A binder for this site had to cover a helical surface on which aliphatic side chains sit among threonines and aspartates, burying the greasy parts while leaving the polar groups with partners or access to water. The target was an RNA polymerase sigma-70 region 4 domain-containing protein from Candidatus Blackburnbacteria, and the binder was a nanobody. All structures and binding changes here were computed, not measured.

Target sequence: MNQVDLAALTIYHDLITTLRERGYTEAESAEIFANLTAQAEMEVVEELISKLTDEQLAKLRDLPENATGEEIASHMGIDGEEVDSVRAQKVTQLLSELAPVIDAGDDQTV

Starting nanobody: QVQLVETGGGLVQPGGSLRLSCTASGFTVSTNTMTWYRQAPGKQRELVAVIARSTGITNYTDSVRGRFTISRDNTKNMVYLQMNSLKPEDTAVYYCNVLGRNSWGQGTQVTVSS

Predicted complex (target, then binder):
């Protein structure tokens, strides 16, 4: 298990357990994690675009506005390993940020 | 100003045990996911153990699973690493940290040698 997977998996298990303790259904939890996944992909796209030269940016006009990180990377010849690494970092960061938000909404008296 | 102070390292024979302690100040251990990392000479720092902030779920890198135990004492604001069945390959400087933080204390040296 690599270092990013170890951290991300641990935070994910903590969050899913916390959501169940707070009475969230599986469907509600799935929606929360779907939203996190969508946010992570947008941040991957932003990170990849931030690394592009002006010449590379000009080439992106051939892609739709909602292109995925994989589509952008493929179009620009960016290493898939780099895309995977950026995605793992964004997922870990967003999972880390979600935990305090869930905690802040809790009812300590129950 | 976040500070983490690692103690409890030392020289130990293979098969021995050590308990590392991490004293935290400037933040609360119980509201953060806490980690132990180690760095052997000439190698990159690696994550060893994690304890999750909310439920206290733990996880470990494969090379230490079943031998090392991370725990926390929220009343003392401390984190521990119990290290059993120590092997020469466990020789490293050990660091405690908050997950995602890229600032490091002095660490504590663990040396496993005959």
């Amino acid at each position: 298990m690599n270092q990013v997977d170890l951290a991300a998996l641990t935070i994910y298990h903590d969050l899913i357990t916390t959501l169940r303790e707070r009475g969230y259904t599986e469907a509600e939890s799935a929606e929360i994690f779907a939203n996190l996944t969508a946010q992570a992909e947008m941040e991957v796209v932003e990170e990849l675009i931030s690394k592009l030269t002006d010449e590379q940016l000009a080439k992106l006009r051939d892609l739709p506005e909602n292109a995925t990180g994989e589509e952008i990377a493929s179009h620009m010849g960016i290493d898939g390993e780099e895309v995977d690494s950026v995605r793992a970092q964004k997922v870990t960061q967003l999972l880390s940020e979600l935990a305090p938000v869930i905690d802040a909404g809790d009812d300590q008296t129950v | 100003q976040v500070q983490l102070v690692e103690t409890g390292g030392g020289l130990v024979q293979p098969g021995g045990s050590l308990r590392l302690s991490c004293t935290a100040s400037g933040f609360t251990v119980s509201t953060n996911t806490m980690t132990w990392y180690r760095q052997a000479p000439g190698k990159q720092r690696e994550l060893v153990a994690v304890i999750a902030r909310s439920t206290g779920i733990t996880n470990y890198t494969d090379s230490v699973r079943g031998r090392f135990t991370i725990s926390r004492d929220n009343t003392k604001n401390m984190v521990y690493l119990q290290m059993n069945s120590l092997k020469p390959e466990d020789t490293a400087v050990y660091y405690c940290n908050v997950l995602g933080r890229n600032s490091w204390g002095q660490g504590t040296q663990v040396t496993v040698s005959s």

Numbering is sequential along each chain, not by an antibody scheme. Every mutation was made on the binder, in the running best, which at first was the starting nanobody.

Asn59→Val changed a CDR2 residue that lay against the target's Leu6 and Thr10 and hydrogen-bonded to Thr10. Checked in silico, it looked like a major downgrade. The mutant could not be placed reliably on the target. Valine's side chain cannot hydrogen-bond, so losing the link to Thr10 was a plausible cause.

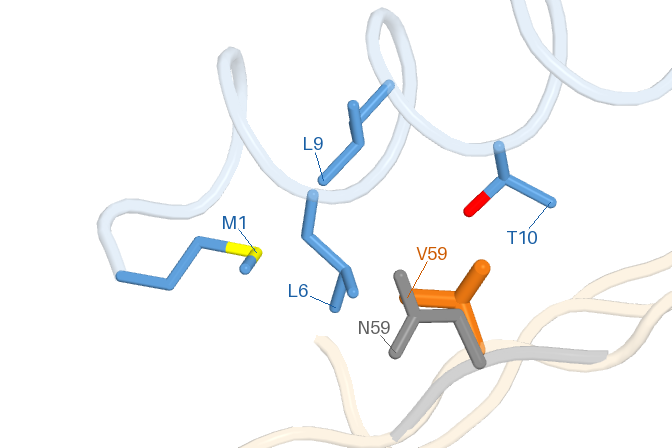
Asn59→Val overlaid on the earlier pose, with the old side chain gray, the new one orange, and target residues including Leu6 and Thr10 blue. Here and below, any dashes link polar atoms that lie close in one sampled model; only those that persist from model to model count as bonds in the text.

Ser54→Arg + Thr55→Lys + Asn59→Gln replaced CDR2 residues that hydrogen-bonded to the target: Ser54 to Asp14 and Asp103, Thr55 to Asp14, and Asn59 to Thr10. This mutant was predicted to bind far worse, and its pose was uncertain. Positive charges might seem suited to aspartates, but the longer side chains may have overshot partners that the short ones reached comfortably.

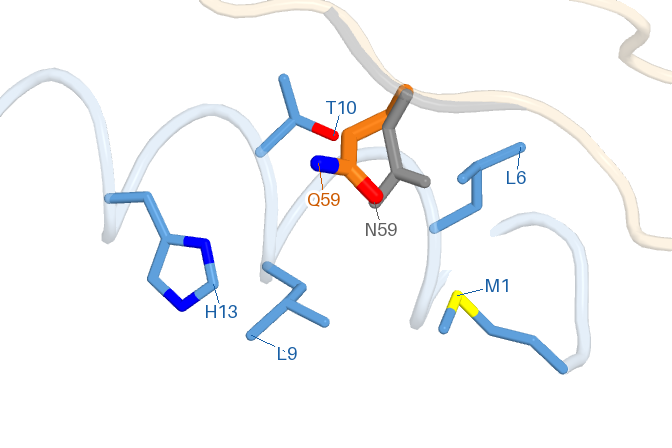
Asn59→Gln overlaid on the earlier pose, near target Leu6, Thr10 and His13.

Thr33→Pro + Leu99→Tyr altered a CDR1 threonine with no consistent contact and a CDR3 leucine resting on the target's Ala7 and Ile11. The pair was computed to be beneficial for binding and was carried forward. Pro33 met target Ile11. Tyr99 kept leucine's contacts, reached target Ala8 and Ala88, hydrogen-bonded to Asp5 and made a backbone hydrogen bond with Thr92. Elsewhere, binder Gln44 gained a hydrogen bond to target Glu81, while binder Leu47 lost its bond to Gln3. Fuller coverage of the nonpolar patch probably helped, though neither mutation was tested alone.

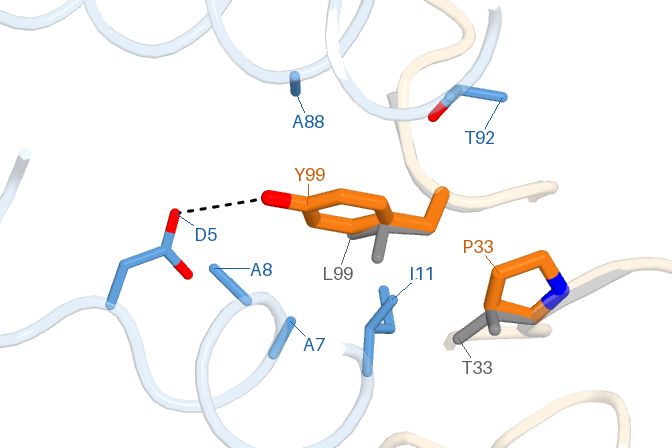
Thr33→Pro + Leu99→Tyr near target Asp5, Ile11, Ala88 and Thr92, with the old binder overlaid on the new pose.

Ser54→Leu + Thr55→Arg + Ile57→Val changed the CDR2 stretch along the target's His13, Asp14, Thr17 and Thr18. The combination seemed to leave predicted affinity much lower. No dependable pose emerged. Removing the Thr55 hydroxyl that bonded to target Asp14 was one possible cause among the simultaneous changes.

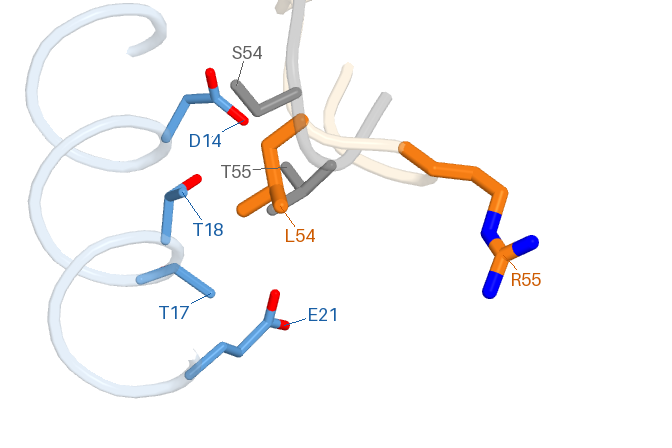
Ser54→Leu + Thr55→Arg overlaid on the earlier pose, near target Asp14, Thr17 and Thr18.

Ser54→Phe replaced a serine that touched target Thr18 and made a backbone hydrogen bond with Asp14. Modelled binding was up against the running best, and the mutation was kept. Phe54 preserved the backbone bond and pressed against the target's Asp14, Thr18, Ala99 and Ile102, although binder Gln44 lost its bond to Glu81. The ring apparently bridged two helical segments, burying surface that serine was too small to cover.

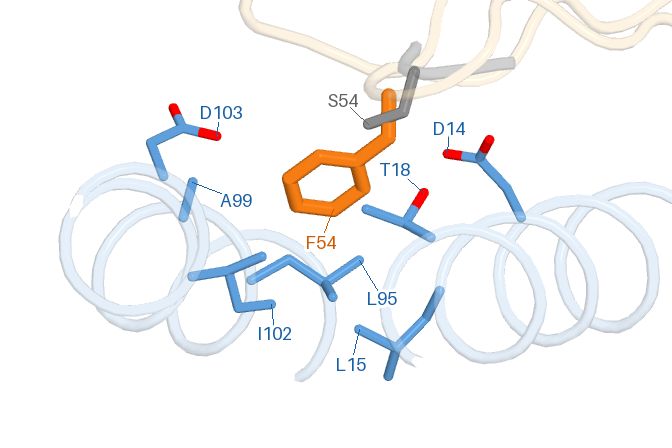
Ser54→Phe among target Asp14, Thr18, Ala99 and Ile102.

Asn32→Ser + Val50→Ser + Gly56→Ser involved a valine seated on target Ala7 and Thr10, an asparagine grazing Thr92 and Ser96, and a glycine grazing Asp14. With these mutations, binding was expected to be badly compromised. Ser50 hydrogen-bonded to target Thr10 but no longer covered Ala7, and binder Leu47 also lost contact with that alanine. The new polar bond may have been poor compensation for nonpolar packing, though the other serines could have contributed.

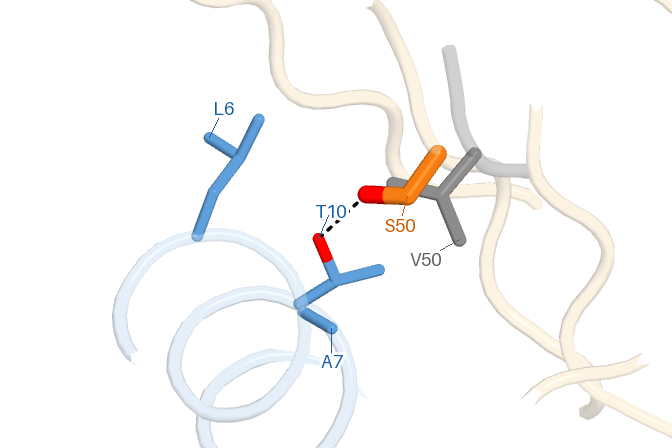
Val50→Ser beside target Leu6, Ala7 and Thr10.

Val98→Asn changed a CDR3 residue that only brushed target Thr92. In silico, it came out as a steep downgrade. Asn98 made no lasting contact, and its neighbour Tyr99 lost its hydrogen bonds to target Asp5 and Thr92. Valine probably helped hold the loop in position, a role that its slight target contact would not reveal.

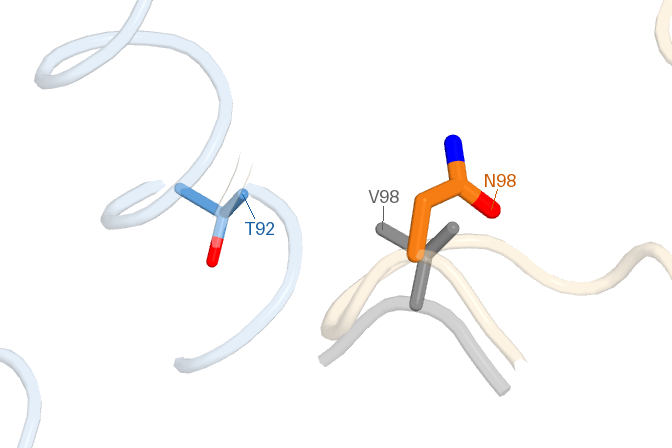
Val98→Asn near target Thr92.

Phe54→His + Tyr99→His exchanged the ring lying between target Thr18 and Ile102 and the ring covering target Ala7, Ala8, Ile11 and Ala88. The model had this mutant binding far worse, with no trustworthy pose. Histidine is aromatic but smaller and more polar, so it probably matched one or both patches poorly.

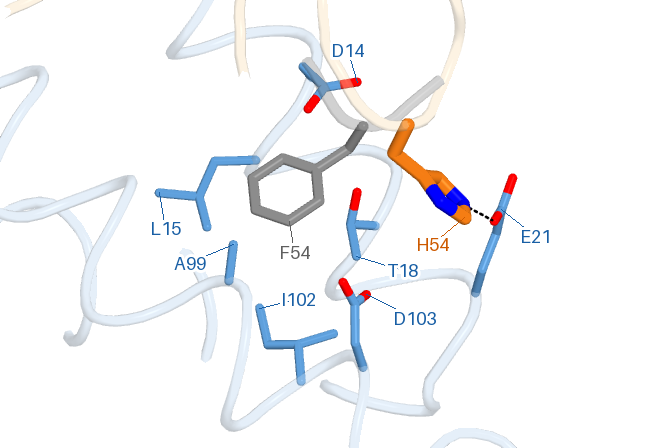
Phe54→His among target Asp14, Thr18, Ala99 and Ile102.

Val50→Asp + Tyr99→Glu put carboxylates at positions that shared target Ala7 and touched Thr10 and Ile11, respectively. The pair was predicted to be strongly detrimental to binding. The complex was poorly defined, but stripping water from charges against nonpolar surface is costly, and target Asp5 may also have repelled Glu99.

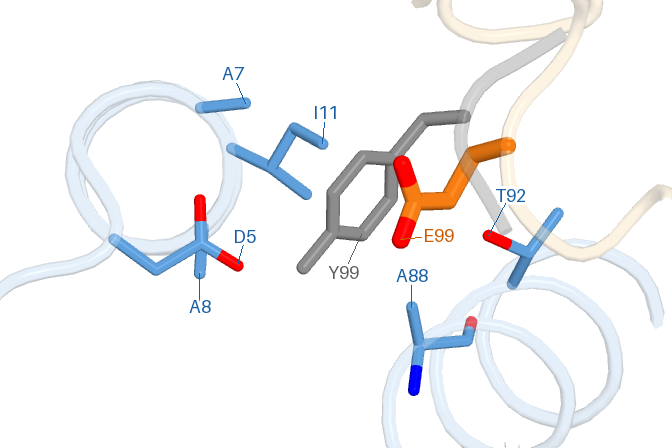
Tyr99→Glu overlaid on the earlier pose, near target Asp5, Ala7, Ile11 and Ala88.

Ala52→Gln + Phe54→Thr + Asn102→His changed an alanine against target Asp14, the ring reaching target Ala99 and Ile102, and a CDR3 asparagine skimming target Ser85. Computed affinity appeared to end up much lower, and the binder's placement was unresolved. Glutamine may have crowded Asp14, while threonine was unlikely to span the gap that phenylalanine had filled.

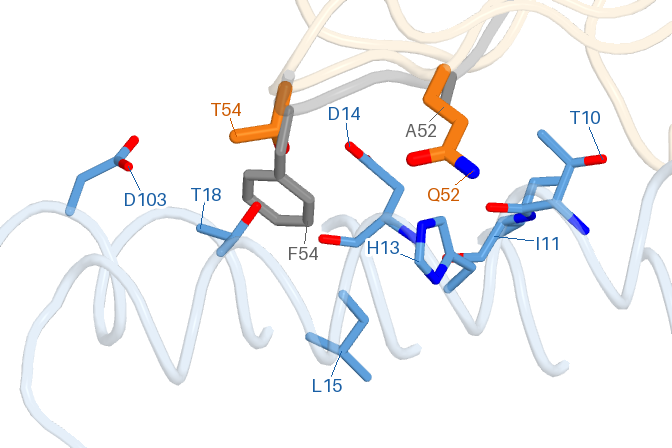
Ala52→Gln + Phe54→Thr overlaid on the earlier pose, near target Ile11, Asp14 and Thr18.

Asn102→Gln lengthened by one methylene the binder residue that skimmed target Ser85. Predicted binding was about flat against the running best, so asparagine stayed. Gln102 lay against Ser85 and hydrogen-bonded to its backbone. At the rim of an interface, such a bond may do little more than replace one with water.

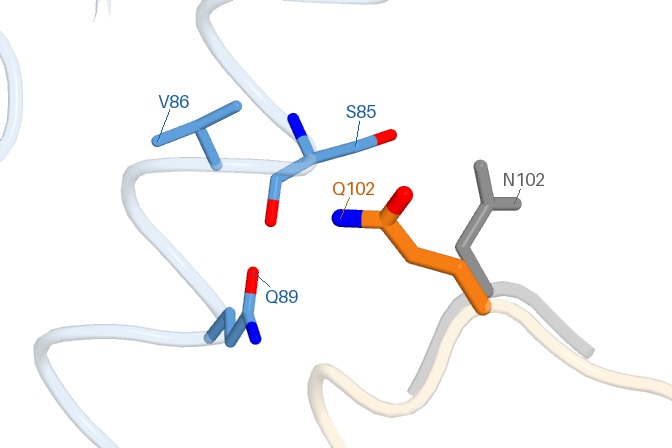
Asn102→Gln beside target Ser85, Val86 and Gln89.

Phe54→Arg + Ile57→Asn + Asn102→His replaced the ring between target Thr18 and Ile102, an isoleucine on target His13 and Asp14, and the asparagine near Ser85. Binding was expected to be severely compromised. There was no reliable pose to inspect, but trading nonpolar CDR2 side chains for charged or polar ones probably cost packing.

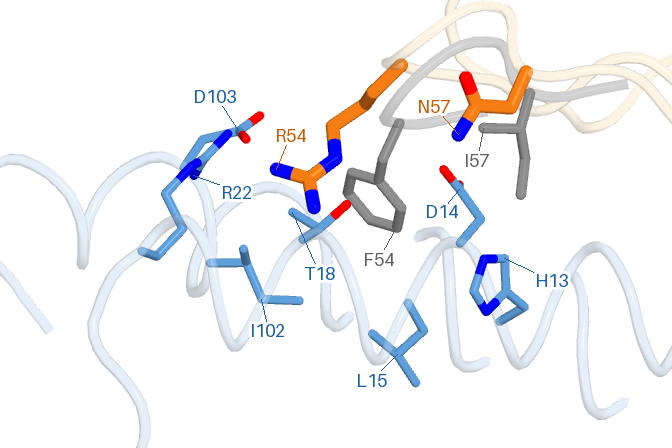
Phe54→Arg + Ile57→Asn overlaid on the earlier pose, near target His13, Asp14, Thr18 and Ile102.

Asn32→Phe + Ile57→Val + Asn59→Ser changed residues that, in turn, grazed target Thr92 and Ser96, rested on His13 and Asp14, and hydrogen-bonded to Thr10. Checked in silico, the set looked like an upgrade, and it became the running best. Phe32 settled onto target Thr92 and Ser96, Val57 kept Asp14 but gave up His13, and Ser59 retained both the Thr10 bond and the packing on Leu6 and Thr10. The added ring contact was a plausible source of the gain, but no mutant isolated it. Serine's behaviour fitted the idea that position 59 suited a short hydrogen-bonding side chain.

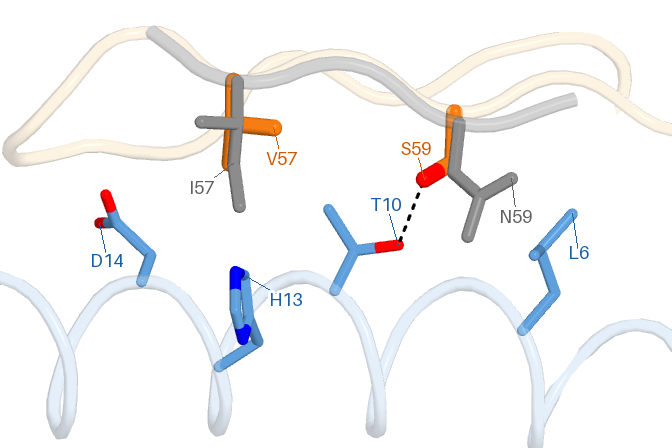
Ile57→Val + Asn59→Ser beside target Leu6, Thr10, His13 and Asp14.

Pro33→Asn + Arg53→Ala removed the proline on target Ile11 and an arginine that touched target Ala99, formed a salt bridge with Asp103 and made a backbone hydrogen bond with Asp14. The pair seemed to leave modelled affinity far lower. No clear pose was found, and losing the salt bridge, the proline's nonpolar contact or both could have been responsible.

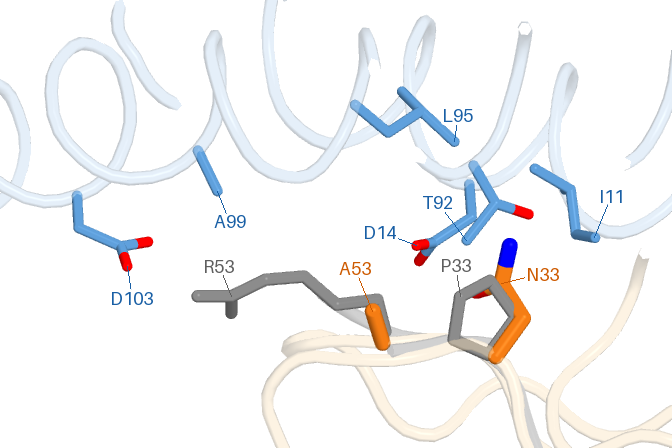
Pro33→Asn + Arg53→Ala overlaid on the earlier pose, near target Ile11, Ala99 and Asp103.

Pro33→Gly + Thr55→Leu + Tyr99→Ile changed the residues covering target Ile11 along with the threonine bonded to target Asp14. Computed binding was sharply down against the running best, and the geometry was uncertain. Glycine may have loosened CDR1, leucine lacked threonine's hydroxyl, and isoleucine probably fell short of tyrosine's reach.

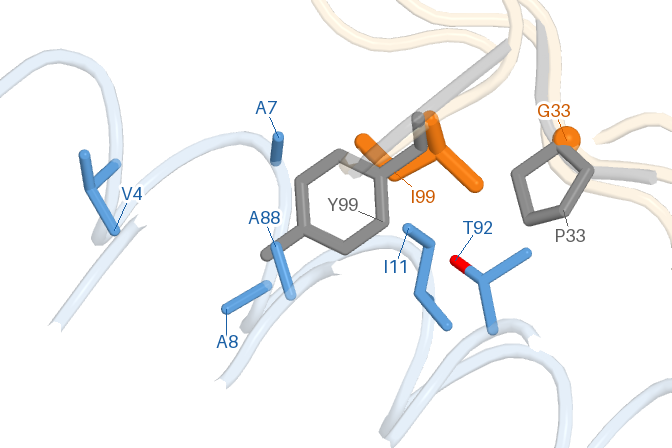
Pro33→Gly + Tyr99→Ile overlaid on the earlier pose, near target Ala7, Ile11, Ala88 and Thr92.

Val50→Tyr + Arg53→Val + Val57→Lys altered the valine on target Ala7 and Thr10, the arginine paired with Asp103, and the valine on Asp14. By the model's account, binding would be heavily compromised. Without a credible pose the cause stayed open, though crowding by Tyr50 and loss of the salt bridge were both candidates.

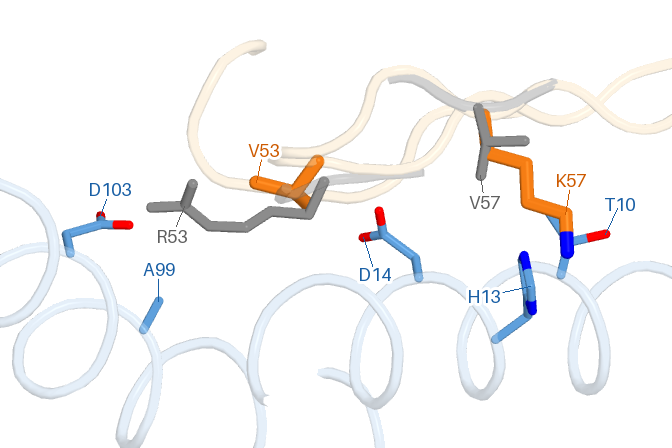
Arg53→Val + Val57→Lys overlaid on the earlier pose, near target His13, Asp14, Ala99 and Asp103.

The best design overall carried Asn32→Phe + Thr33→Pro + Ser54→Phe + Ile57→Val + Asn59→Ser + Leu99→Tyr. It was predicted to bind far better than the starting nanobody, with moderate confidence in the modelled interface.

Final nanobody: QVQLVETGGGLVQPGGSLRLSCTASGFTVSTFPMTWYRQAPGKQRELVAVIARFTGVTSYTDSVRGRFTISRDNTKNMVYLQMNSLKPEDTAVYYCNVYGRNSWGQGTQVTVSS

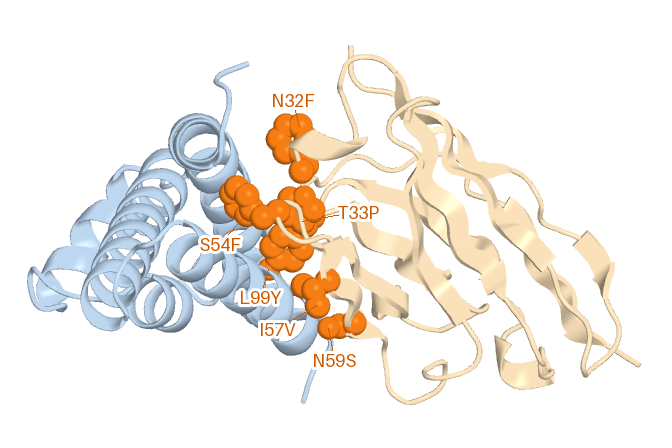
The whole final complex, with the target pale blue, the binder pale orange and the side chains that differ from the start as orange spheres.

For this target, the predictions favored broad nonpolar packing around a preserved set of polar links. The clearest single gain was phenylalanine at binder position 54, reaching from target Thr18 to Ala99 and Ile102. As parts of combinations, they also favored Tyr99 and Pro33 around target Ile11, and Phe32 on target Thr92 and Ser96. Compact nonpolar residues appeared to suit binder positions 50, 52 and 57, with Val98 probably supporting CDR3. The polar links that looked worth keeping were those of the CDR2 backbone and Thr55 hydroxyl to target Asp14, of Arg53 to target Asp103, and of serine or asparagine at 59 to target Thr10.

The predictions disfavored valine at binder position 59 and asparagine at 98. On the weaker evidence of combined mutations, they also argued against carboxylates over the target's Ala7 and Ile11 patch, smaller or more polar replacements for the rings at 54 and 99, and long basic side chains added to CDR2, even with the target's aspartates close by.